Student: The target is the bacterial transcriptional regulator MraZ: MDADNFFGTYTPRLDDKSRLFLPAKFRPRLEGGIVLTRGQENCIYGWTTEAFGAFTDRIRETPFTNREARNFVRMLYSGASSEVPDKQGRISIPPVLRTWAGLERDVAVVGAMDRIEIWDARRWDEYSAGQEEQFSDMSDEVMPGIF

The starting minibinder is: SKEELEKKKEKLLDLLEIFIFFINPEIAKEIASVIKRARKSGISKESIRELARIIIENRVRPELEIIKLIKEILR

Modelled complex:
């Protein structure tokens, strides 16, 4: 298992029972379980048990001083669900998380290094295109000609 | 307005304090240092430019709202 756990973008579909086939490349690291939480930008974060533990330790060591951060922590942990993939590598997505992310049938599963992100596929396309555009504009304004 | 600008600056720093939990610890420490100084000394446009520089140079990708706030403040 390498230090760079999750990369790439995959577009699986939910089945009739709201189960998600994890991308094959992500399955070995998630066999022991996955923790699903609400994520920023109305996506779902998927964590290995180890990564979620490490994140929790960082939260405990760095008390938040602002309301936004305290609300984020409450939102993240209050919707947390531990799931274990079945033999076919499927996980169930709880209703509260499906509603949070606005999941329909088409899903984007995005590697984000020590976690995965699960998005509605249409929303992911819109979000990622918008983010690339805004980041490029900011870069040009702040540091013209650097890249 | 001037009051609206200051509210945007405060919100940006609040969101960045969340964001730094999701990036390389060395980069997070650098951003946190600028945030701490800016809150003590007053949040200047120069501080916001320095935060943006760290983000761009290290190619860390914050949420869209953070990017939009930086652009609006530096406009």
């Amino acid at each position: 298992m390498d230090a760079d756990n999750f990369f790439g973008t995959y577009t699986p579909r939910l089945d009739d029972k709201s189960r998600l086939f994890l991308p094959a490349k992500f399955r070995p690291r998630l066999e022991g379980g996955i923790v699903l939480t609400r994520g920023q930008e109305n996506c779902i974060y998927g964590w290995t048990t180890e990564a979620f533990g490490a994140f929790t330790d960082r939260i405990r060591e760095t008390p938040f001083t602002n309301r936004e951060a305290r609300n984020f922590v409450r939102m993240l942990y209050s919707g947390a669900s531990s799931e274990v993939p079945d033999k076919q590598g499927r996980i169930s997505i709880p209703p509260v998380l499906r509603t949070w992310a606005g999941l329909e049938r088409d899903v984007a599963v995005v590697g984000a290094m020590d976690r995965i992100e699960i998005w509605d596929a249409r929303r992911w396309d819109e979000y990622s295109a918008g983010q690339e555009e805004q980041f490029s504009d900011m870069s040009d304004e702040v540091m013209p000609g650097i890249f | 307005s001037k009051e609206e600008l200051e509210k945007k600056k405060e919100k940006l720093l609040d969101l960045l304090e969340i964001f730094i939990f999701f990036i390389n610890p060395e980069i997070a420490k650098e951003i946190a240092s600028v945030i701490k100084r800016a809150r003590k000394s007053g949040i200047s446009k120069e501080s916001i430019r320095e935060l943006a520089r760290i983000i761009i140079e290290n190619r860390v990708r914050p949420e869209l709202e953070i990017i939009k706030l930086i652009k609006e403040i530096l406009r």

Where do they meet?

Tutor: The binder's first helix sets I18, F21 and F22 against a largely hydrophobic patch that includes target Y45, W47, F55, F64 and F72. Its third and fourth helices and the loop between them lie along the target from Y127 to F147. All structures and effects here come from comparing computed models, not from measurement.

Student: Tell me what R53K, I56V and E63P do to affinity in the first trial.

Tutor: They leave predicted affinity about unchanged, so the start remains the running best. In helix 3, K53 rests on target V142, while the shorter V56 gives up target M138 and F147. Loop residue P63 keeps target E41 but loses Q40.

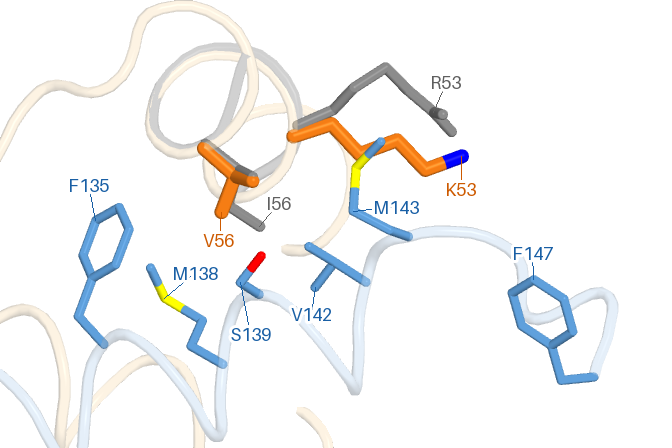
I56V and R53K near target M138, V142 and M143, with old side chains gray, new ones orange and target residues blue. In every panel, a dashed line is a polar contact in that particular model; the text goes by what most predictions agree on, which may be fewer bonds.

Student: Does binding get worse or better with R53K alone?

Tutor: Most likely neither, and it is not kept. Lysine sits more fully against target V142 and M143 than arginine does, with no evident benefit.

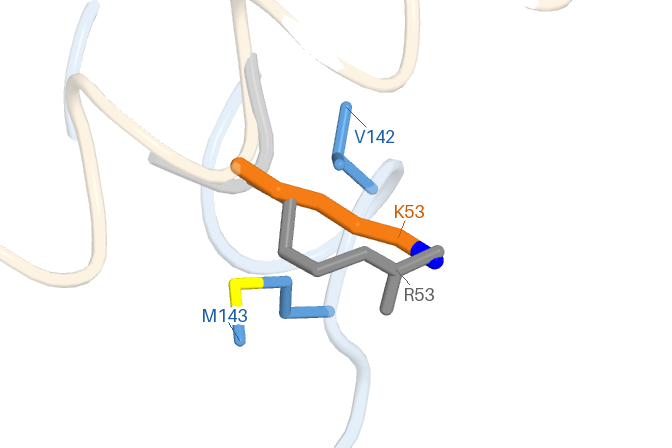
R53K beside target V142 and M143.

Student: What would you expect L15Y, R59F and L64S to do to binding?

Tutor: Probably weaken it, so they are dropped. The variant cannot be placed reliably. Serine may give up leucine's packing on target Y127 and Q134, but the mutations near target E68 and F147 could also matter.

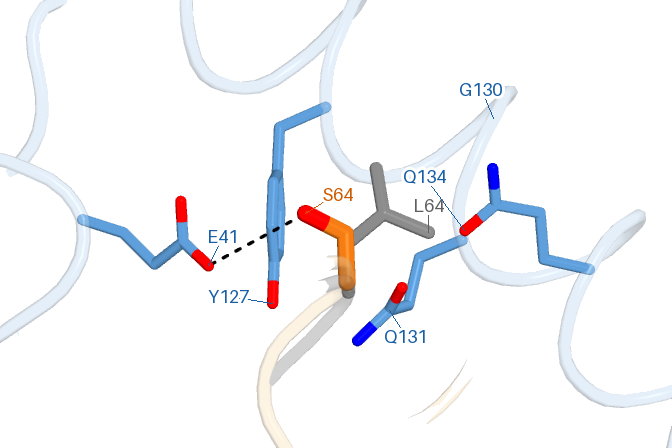
L64S near target Y127 and Q134.

Student: Tell me what F21P, R39E and R61A do to affinity.

Tutor: They lower predicted affinity sharply, and the start stands. The new contacts are uncertain. Proline may distort helix 1 where F21 meets target R58, T62 and F64, and alanine cannot replace R61's salt bridge to target E132. Binder R39 has no stable contact to lose.

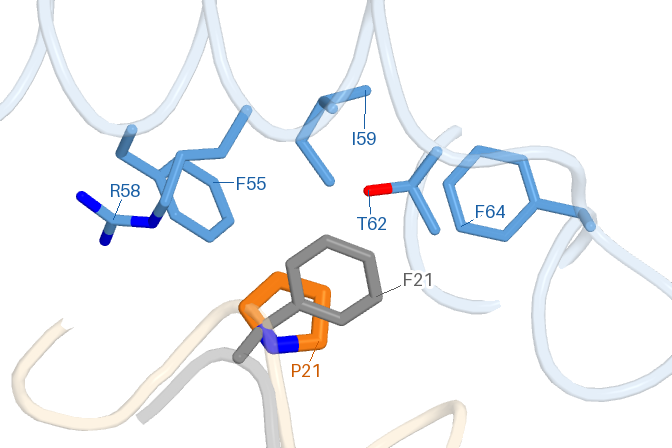
F21P near target R58, T62 and F64.

Student: Is binding worse or better with D14N, F21L and I56V?

Tutor: Better, most likely, making this the running best. N14 hydrogen-bonds to target E68, plausibly relieving repulsion between two acids. L21 keeps the backbone bond to target R58 and nestles against target F55 and F64, while V56 again sheds contacts. No single mutation can be credited.

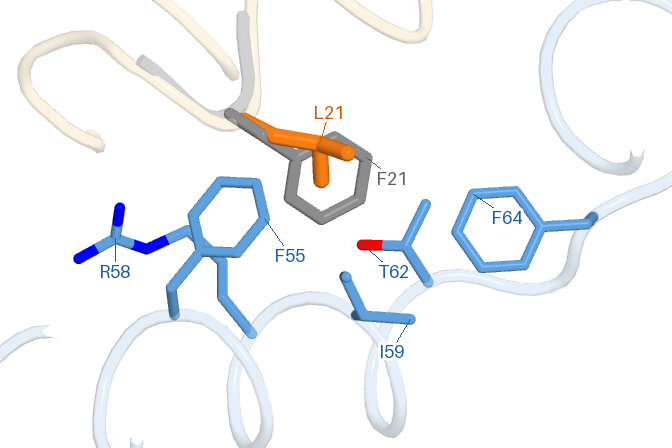
F21L among target F55, R58 and F64.

Student: What should I expect from adding I55F, E57K and E63P?

Tutor: Probably stronger binding, and all three carry forward. The mutated residues actually lose contact: binder F55 only grazes target F135 and M138, K57 leaves target M143, and P63 leaves target Q40. Proline may stiffen the loop, and helix 1 gains contacts with target Q40, I59 and L76, but the cause is unclear.

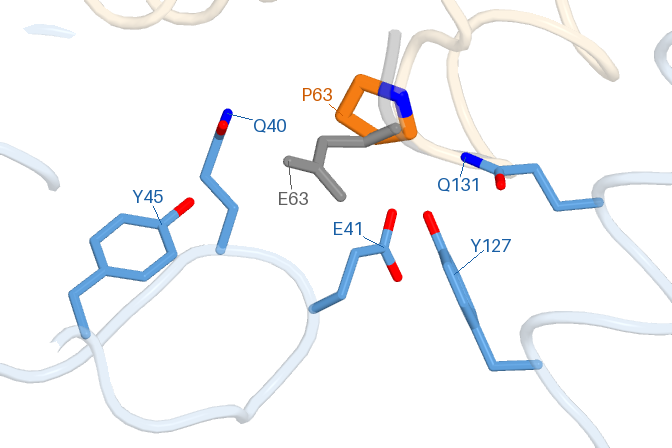
E63P beside target Q40 and E41.

Student: Tell me what P63L does to affinity.

Tutor: It leaves predicted affinity much the same, so proline stays. Leucine reaches target Q40 as well as E41, and the tie suggests that proline's rigidity is not essential.

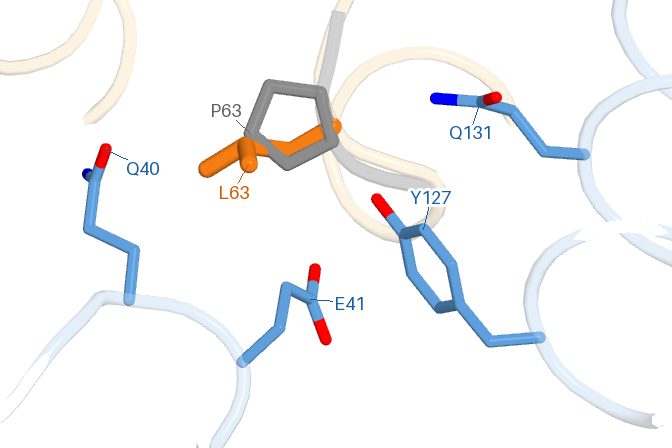
P63L beside target Q40 and E41.

Student: Does binding get worse or better with E17N, R53K and F55Y?

Tutor: Much worse, most likely, so none is kept. N17 loses the hydrogen bond to target N66, and K53 loses one that R53 now makes to the backbone of target V142. Y55, like phenylalanine, only brushes target F135 and M138. The lost bonds may matter, though R53K alone is neutral in the starting design.

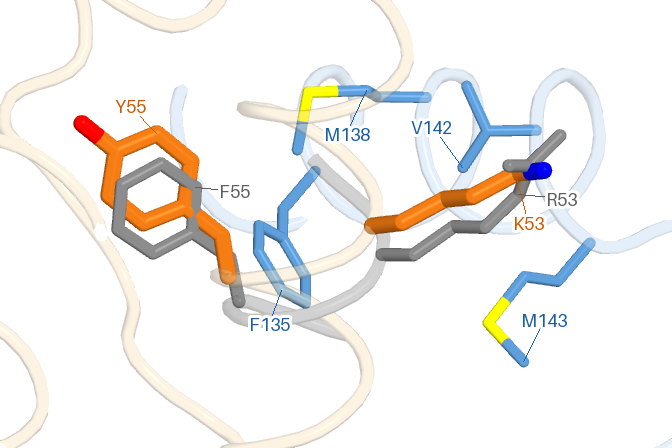
R53K and F55Y near target F135, M138, V142 and M143.

Student: What would you expect of L15P, R53K and I67E?

Tutor: Probably far weaker binding, and they are discarded. No dependable arrangement emerges. Proline may break helix 1, and I67E puts a charge where isoleucine lies against target Q134 and the hydrophobic F135 and M138.

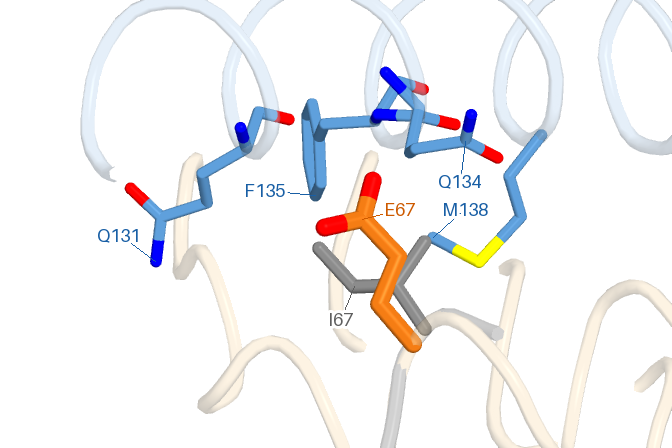
I67E, laid onto the earlier design's pose, near target Q134, F135 and M138.

Student: Tell me what L21I, E65D and I70Q do to affinity.

Tutor: They lower predicted affinity greatly, so the running best holds. How this variant sits is uncertain. Branched isoleucine may fit poorly where leucine meets target F55, I59, T62 and F64, and glutamine may suit target M138 less than I70 does. Binder position 65, previously near target E41, stays acidic.

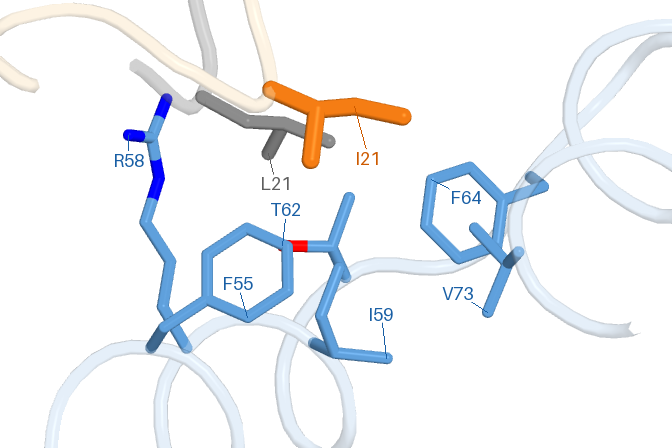
L21I among target F55, I59, T62 and F64.

Student: Is binding worse or better with P62I?

Tutor: Worse, most likely, so P62 stays. Both residues touch target F135 and make a backbone bond to target Q131, but neighboring binder R61 leaves F135 and approaches target E117 and the like-charged R115. Proline may be holding the loop in shape.

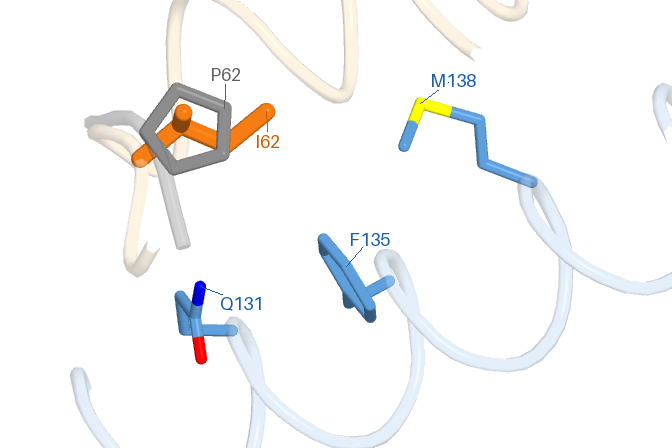
P62I beside target Q131 and F135.

Student: What would K57L do to binding, if anything?

Tutor: Probably nothing, and K57 remains. Leucine reaches target M143, where lysine has no lasting contact, so an added hydrophobic contact need not pay off.

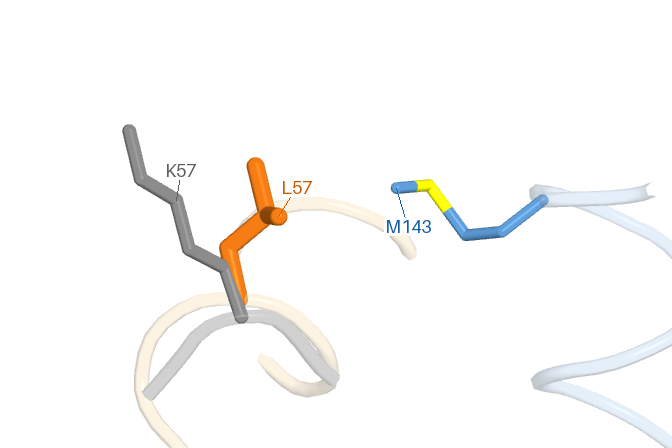
K57L beside target M143.

Student: Tell me what F22L does to affinity.

Tutor: It raises predicted affinity, giving a new running best. Leucine keeps target Q40, Y45, W47 and F55, gives up F72 and L76 in this model, and gains a backbone hydrogen bond to target R115. A smaller hydrophobe may settle more easily into this aromatic pocket.

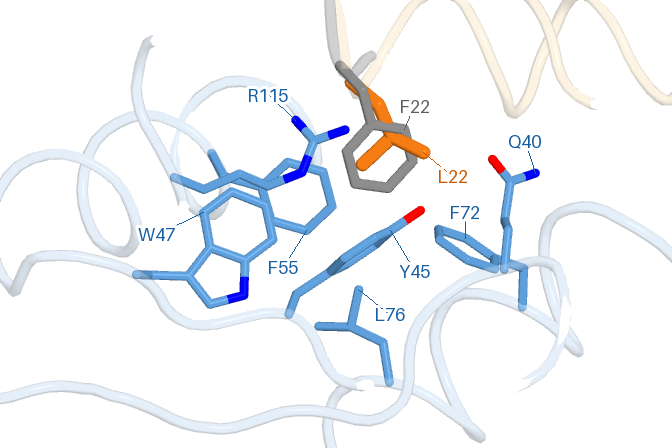
F22L among target Y45, W47, F55 and R115.

Student: Does binding get worse or better with N14D, I18D and L22F?

Tutor: Far worse, most likely, and they are rejected. D18 scarcely reaches target E68, A69 and F72, against which isoleucine packs. D14 slips from target N66, while F22 regains target F72 and L76. An acid at binder position 18 seems ill suited to acidic and hydrophobic neighbors, but both reversions may contribute.

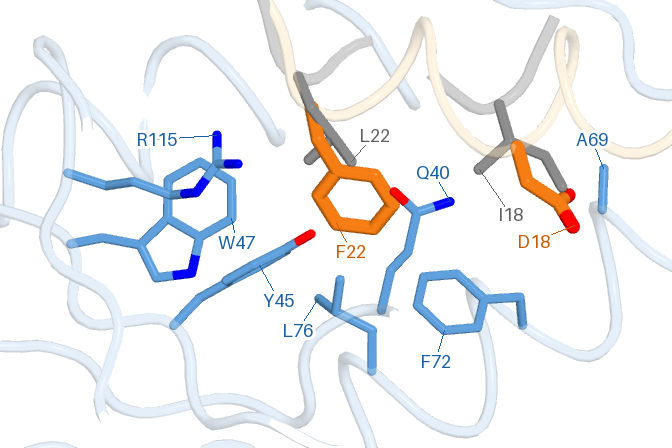
L22F and I18D near target W47, A69 and F72.

Student: What would you expect F19Q to do?

Tutor: Probably strengthen binding, and it joins the running best. Phenylalanine in helix 1 only skims target Q40, whereas glutamine hydrogen-bonds to it. An amide appears to be the better partner for this polar spot.

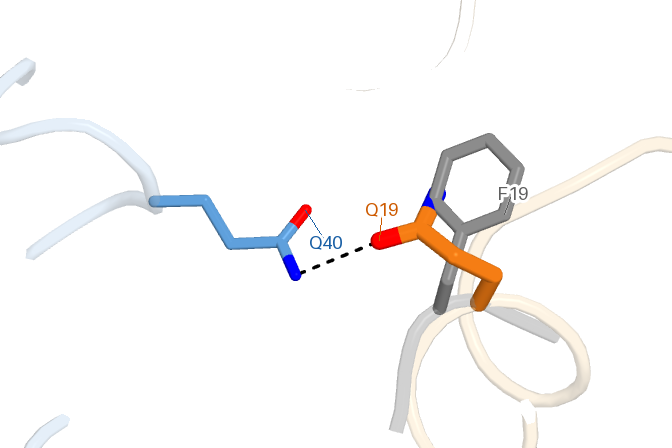
F19Q beside target Q40.

Student: Tell me what N14D, R53M and L64K do to affinity.

Tutor: They lower predicted affinity and are left out. D14 loses the hydrogen bond to target E68, and M53 the one to target V142. K64, in helix 4, loses packing on target Q134 and a backbone bond to target E41. Any of these could be responsible.

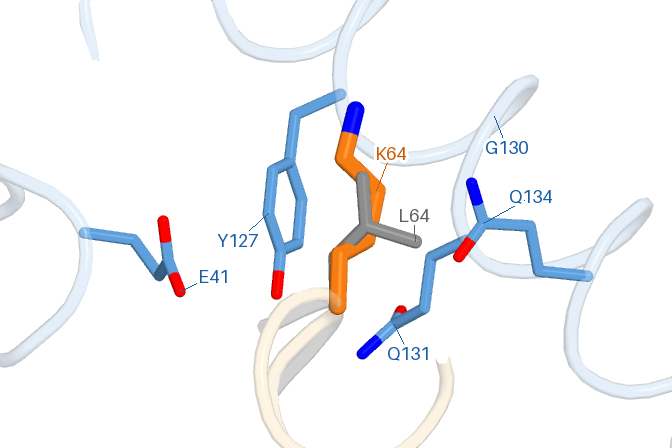
L64K near target E41, Y127 and Q134.

Student: Is binding worse or better with L22D, S47N and R61P?

Tutor: Much worse, most likely, so the running best stands. D22 forms a salt bridge with target R115 but abandons the aromatic pocket, and P61 loses the bridge to target E132. Binder position 47 stays off the interface. The new charge pair apparently cannot repay those losses.

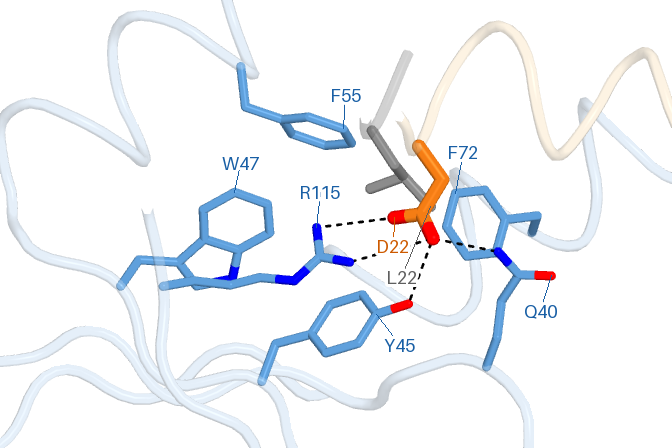
L22D among target Y45, W47, F55, F72 and R115.

Student: Which design is best overall?

Tutor: The one carrying D14N, F19Q, F21L, F22L, I55F, I56V, E57K and E63P, which is predicted to bind far better than the start: SKEELEKKKEKLLNLLEIQILLINPEIAKEIASVIKRARKSGISKESIRELARIFVKNRVRPPLEIIKLIKEILR

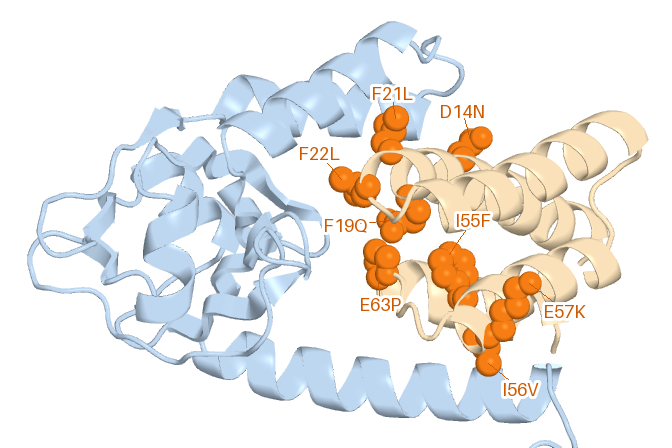
The final complex, with the target pale blue, the binder pale orange and side chains that differ from the start as orange spheres.

Student: What does this target want from a binder?

Tutor: The predictions favor hydrophobic side chains at binder positions 18, 21 and 22, against the patch around target F55 and F72, with leucine preferred to phenylalanine at 22. Around them they favor hydrogen bonds from binder N14, E17 and Q19 to target E68, N66 and Q40 respectively. Of the gains, only F22L and F19Q are isolated.

On the other patch, the favored design lays V56, L64, I67 and I70 along the target from Y127 to M143. It keeps proline at binder position 62, R53 bonded to target V142, and R61 paired with target E132. The predictions argue against acids at hydrophobic binder positions 18, 22 and 67, prolines within helix 1, and polar replacements at 64 and 70, though each of those warnings comes from mutations made in combination.